Tuning a minibinder against a cupin protein

The target is a cupin domain-containing protein from Flavobacteriales.

Target sequence: MKVKKNPKTQLLSEGKVFKNLKMMAEANTIGPKHLSVEESVLVILKGKAVLKINDKEYALEVGETKIIPGGIEHYLEIIEDTEAIHIMPVDNKIKILIE

Starting binder sequence: MTFEELKKELIKEVKEEDLYFLKEPQKVKKEAIKQIKKVNSYEELEKVFIYKIKKLLKEGNDDIALAWYLFKNSLEYIEEELKQ

All structures here are computer models, and every binding outcome is predicted from them rather than measured.

Q: A candidate replaces Asn73 with Asp, Tyr77 with Phe and Glu81 with Ile in the binder's helix 4. Asn73 hydrogen-bonds to the target's Asn6 and Lys4 backbone, Tyr77 rests against Val3, Lys4 and Lys5, and Glu81 forms a salt bridge with Lys2. Relative to the parent, meaning the best design so far, would this be expected to raise or lower binding?

A: Lower it, most likely by a lot. The candidate has no reliable modelled position on the target, so contacts cannot show which replacement is responsible.

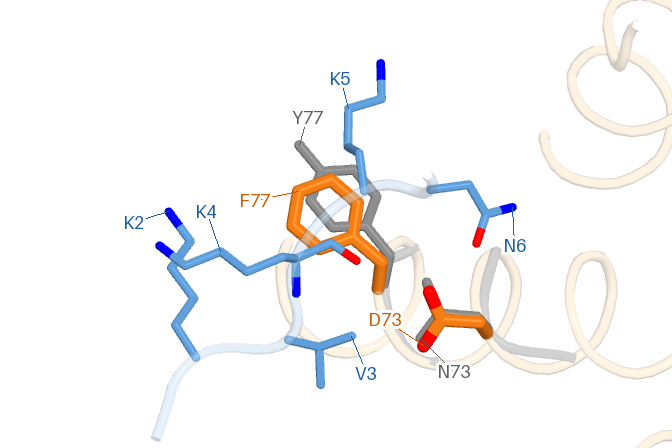
Asn73 to Asp and Tyr77 to Phe, laid onto the parent's pose, with old side chains in gray, new ones in orange and target residues Lys2 through Asn6 in blue. The close-ups each come from a single predicted structure, whose polar contacts are dashed; the text counts only contacts that most of the models share.

Q: The binder's Leu57, in helix 3, touches target Ile96. Does Leu57 to Phe favour binding or disfavour it?

A: Disfavours it, according to the prediction. The binder's placement becomes uncertain, perhaps because a rigid ring fits poorly where leucine sits.

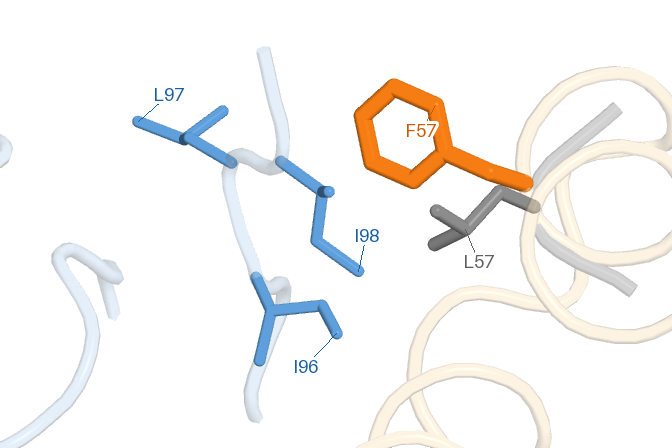
Leu57 to Phe, with target Ile96, Leu97 and Ile98.

Q: Ile53 in helix 3 grazes target Ile98. In helix 4, Ala65 grazes target Ile96, and Leu66 lies against Ile94 and Ile96. Do Ile53 to Val, Ala65 to Asp and Leu66 to Met make a better binder than the parent?

A: No, it is predicted to be a far poorer one. No convincing complex emerges. A charge at position 65 may be costly beside a hydrophobic patch, though that replacement is not tested alone.

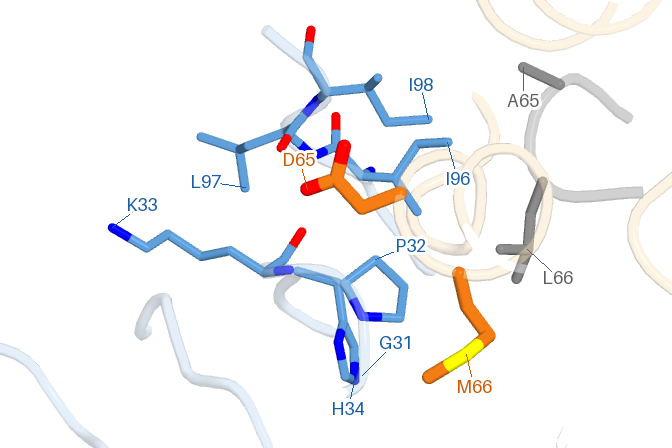
Leu66 to Met and Ala65 to Asp, laid onto the parent's pose near target Pro32, His34 and Ile96.

Q: Tyr20, in a binder loop, rests on target Thr9 and Leu21. Is binding impaired by Tyr20 to Trp?

A: No, predicted binding is preserved. The larger ring keeps those contacts and reaches target Met88, but with no clear benefit, so Tyr20 stays.

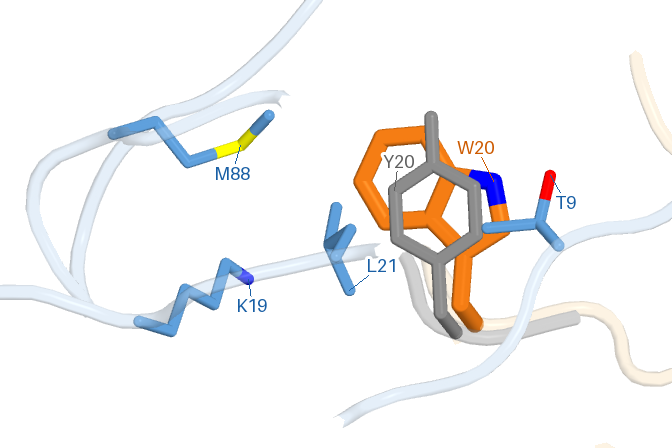
Tyr20 to Trp, with target Thr9, Leu21 and Met88.

Q: Ser74 in helix 4 hydrogen-bonds to target Asn6. Is Ser74 to Asn affinity-enhancing, affinity-reducing or affinity-neutral?

A: Affinity-neutral, in the model. Asparagine bonds to the same partner, and binder Glu17 settles against Asn6. One small polar side chain seems to stand in for another, and the parent is unchanged.

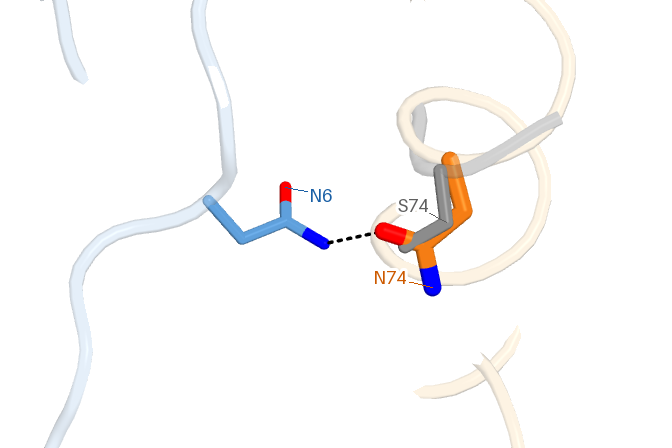
Ser74 to Asn, with target Asn6.

Q: Glu13 in helix 1 brushes target Lys5 and Lys8, while Ser74 bonds to target Asn6 and Tyr77 covers Val3 through Lys5. Do Glu13 to Met, Ser74 to Asn and Tyr77 to Phe leave binding better or worse?

A: Better, as predicted, and this candidate becomes the parent. Met13 has no lasting target contact, while Asn74 and Phe77 keep their predecessors' partners. Binder Glu17 leans on target Asn6, and binder Asp18 gains a hydrogen bond to the Thr9 backbone. The loop may be better seated, but no single replacement can take the credit.

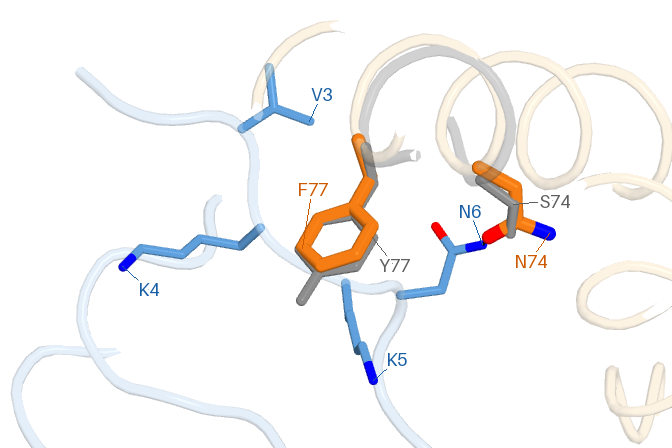
Tyr77 to Phe and Ser74 to Asn, with target Val3 through Asn6.

Q: Phe77 now lies over target Val3, Lys4 and Lys5. Would Phe77 to Met be expected to raise or lower binding?

A: Neither; binding would likely be unchanged. Methionine keeps the lysine contacts but lets go of Val3. The binder shifts, gaining a salt bridge from its Glu16 to target Lys5 and losing hydrogen bonds to target Thr9 and Lys4. These changes may roughly cancel, and Phe77 stays.

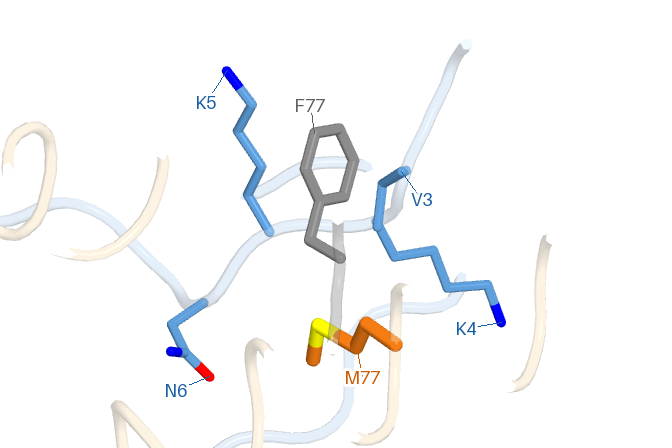
Phe77 to Met, with target Val3 through Asn6.

Q: The binder's loop residue Glu17 touches and hydrogen-bonds to target Asn6, while Glu76 and Glu80 in helix 4 touch target Val3. Do Glu17 to Ile, Glu76 to Ala and Glu80 to Arg favour binding or disfavour it?

A: They strongly disfavour predicted binding. The model finds no dependable arrangement. Isoleucine's side chain cannot hydrogen-bond, and a more positive binder may suit this lysine-rich stretch poorly, but the effects cannot be separated.

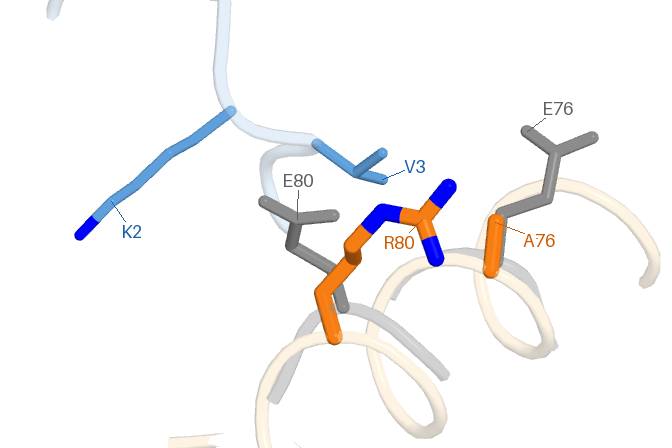
Glu80 to Arg and Glu76 to Ala, laid onto the parent's pose near target Lys2 and Val3.

Q: Leu66 in helix 4 sits against target Ile94 and Ile96. Is the Leu66 to Tyr candidate a better binder than the parent?

A: Yes, it is predicted to be the better binder, and it becomes the parent. Tyrosine keeps the isoleucine contacts and extends to target Pro32 and His34. The binder shifts, bringing its Leu57 onto target Ile98 and giving up hydrogen bonds to Thr9 and Ile96. The likely advantage is a broad aromatic face, well suited to proline and histidine rings.

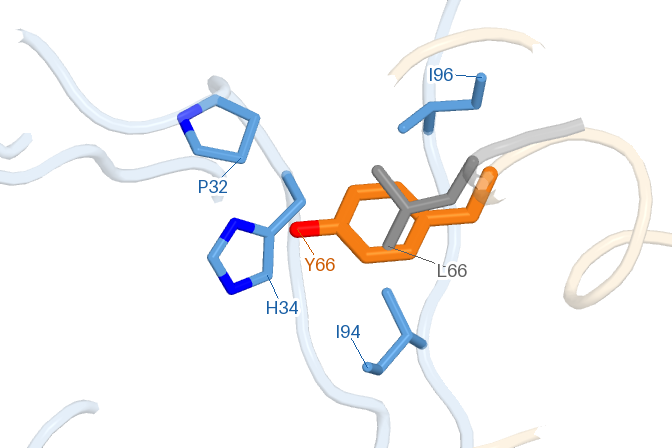
Leu66 to Tyr, with target Pro32, His34, Ile94 and Ile96.

Q: Glu81, near the end of helix 4, now touches target Met1 and Val3. Is binding impaired by Glu81 to Tyr?

A: No, it is preserved in the model. Tyrosine touches only Val3. Binder Glu76 gains a salt bridge with target Lys4, while hydrogen bonds to target Lys8 and Thr9 disappear. The trade appears even, and Glu81 stays.

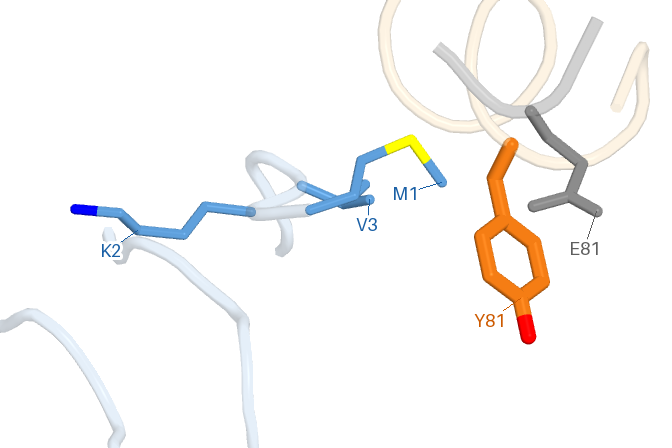
Glu81 to Tyr, with target Met1, Lys2 and Val3.

Q: The binder's loop residue Phe21 touches target Ile94. In helix 4, Tyr69 meets target Pro32, Ile96 and Ile98, and Phe77 meets Lys4 through Asn6. How would you categorise Phe21 to Met, Tyr69 to Asp and Phe77 to Tyr: affinity-enhancing, affinity-reducing or affinity-neutral?

A: Affinity-neutral, by prediction, so the parent stays. Met21 only skims Ile94, Asp69 keeps just Ile96, and Tyr77 rests on Val3 and Lys5. New polar contacts, from binder Asp63 to the target's Ile94 backbone and from binder Glu76 to Lys4, may offset the lost packing.

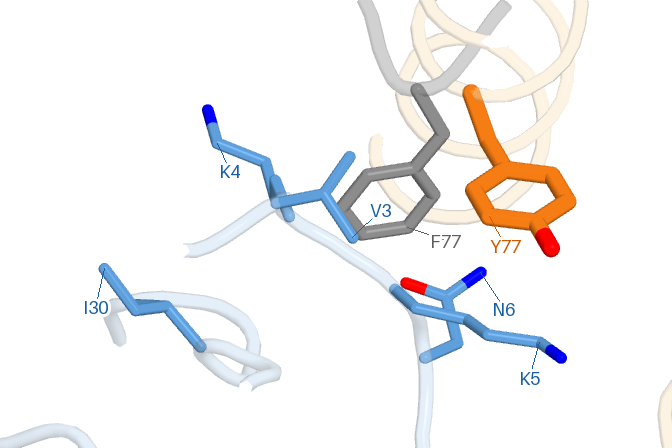
Phe77 to Tyr, with target Val3 through Asn6 and Ile30.

Q: The binder's Met1 touches the target's own Met1, Glu17 bonds to target Asn6, and Tyr69 meets target Pro32, Ile96 and Ile98. Do Met1 to Tyr, Glu17 to Gly and Tyr69 to Gln leave binding better or worse?

A: Worse, the model suggests. The binder moves, Tyr1 and Gly17 make no stable contact, and Gln69 retains only Ile96. Since aspartate at position 69 is tolerated in another combination, losing Glu17 is a plausible but unproven cause.

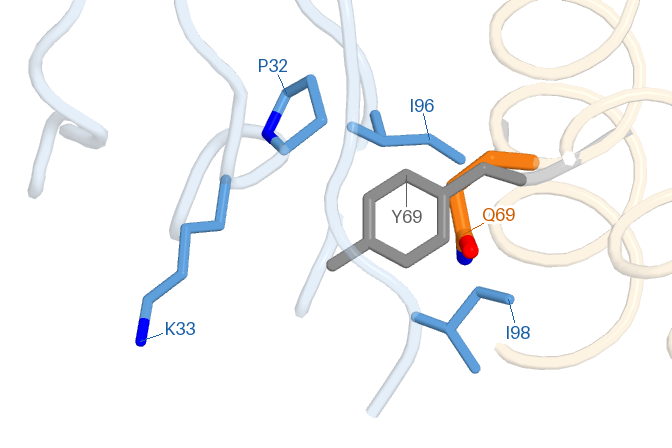
Tyr69 to Gln, with target Pro32, Ile96 and Ile98.

Q: Asp18, in the binder loop, rests on target Thr9 and hydrogen-bonds to its backbone. Would Asp18 to Ser be expected to raise or lower binding?

A: Raise it, most likely, and this candidate becomes the parent. Serine also hydrogen-bonds to Thr9. Binder Glu16 trades a backbone hydrogen bond for a salt bridge with target Lys8, and Tyr20 reaches target Met88 and Ile94, though some packing on Val3 and Lys4 is lost. A smaller, uncharged residue may let the loop fit the target's strands more closely.

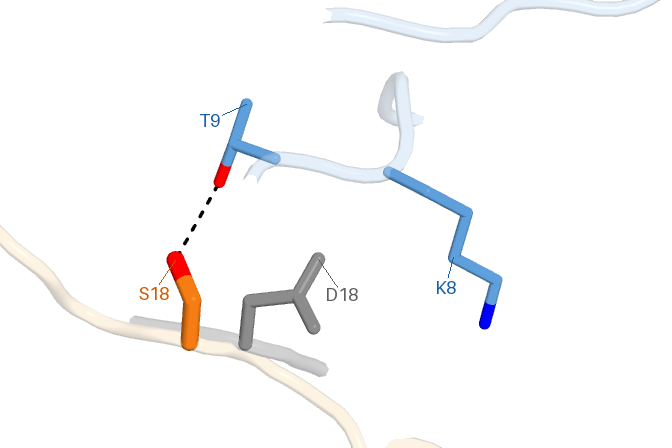
Asp18 to Ser, with target Lys8 and Thr9.

Q: Asp62 in helix 4 lies against target Lys95. Does Asp62 to Glu favour binding or disfavour it?

A: Disfavours it, in the prediction. The longer side chain forms a salt bridge with Lys95, but binder Leu57 loses touch with target Ile96. The new charge pair may be worth less than that hydrophobic contact.

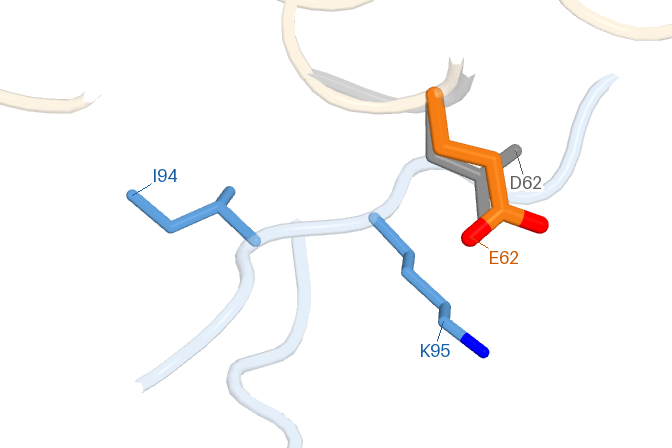
Asp62 to Glu, with target Ile94 and Lys95.

Q: Glu17 hydrogen-bonds from the binder loop to target Asn6. Does Glu17 to Tyr make a better binder than the parent?

A: No, it is predicted to be a much poorer one. Tyrosine leans on Asn6 and bonds to the target's Pro7 backbone instead. Its neighbours lose the Lys8 salt bridge, the Thr9 hydrogen bond and the Met88 contact, suggesting that the bulky ring unseats the loop.

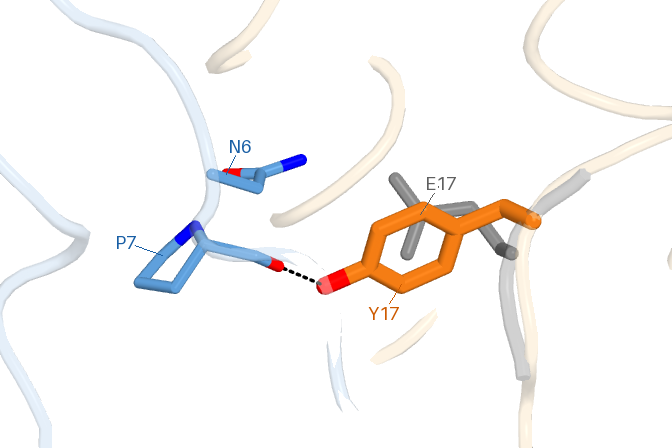
Glu17 to Tyr, with target Asn6 and Pro7.

Q: Leu70 in helix 4 nestles against target Asn6 and Pro32, and its backbone hydrogen-bonds to Asn6. Is binding impaired by Leu70 to Ala?

A: Yes, predicted binding is severely impaired. The backbone bond survives but the packing vanishes, probably because alanine is too short to fill the space. Leu70 stays.

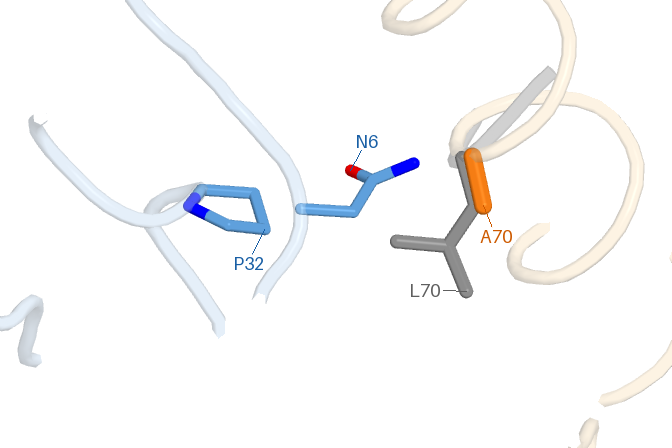
Leu70 to Ala, with target Asn6 and Pro32.

The best design overall carries Glu13 to Met, Asp18 to Ser, Leu66 to Tyr, Ser74 to Asn and Tyr77 to Phe. Its interface is modelled with confidence, and it is predicted to bind far better than the starting design.

Final binder sequence: MTFEELKKELIKMVKEESLYFLKEPQKVKKEAIKQIKKVNSYEELEKVFIYKIKKLLKEGNDDIAYAWYLFKNNLEFIEEELKQ

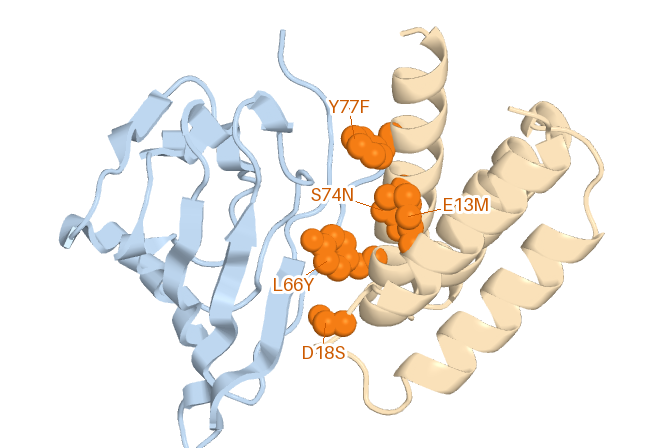
The final complex, with the target in pale blue, the binder in pale orange and side chains that differ from the start as orange spheres.

The predictions favour a binder that surrounds target Asn6 with hydrogen-bonding side chains, here Glu17, Asn73 and Asn74, backed by the hydrophobic bulk of Leu70. They also favour an aromatic Tyr66 spanning target Pro32, His34, Ile94 and Ile96, with Leu57 against Ile96 and Ile98. In the binder loop, a small polar Ser18 suits target Thr9, an acidic Glu16 pairs with Lys8, and an aromatic residue at position 20 covers Leu21 and Met88.

Binder positions 77 and 81 look more forgiving: Phe, Met and Tyr can each serve at 77, and Glu or Tyr at 81. The predictions argue against shrinking Leu70, putting a ring at 57, lengthening Asp62 or giving up Glu17, since every candidate that does so fares worse than its parent.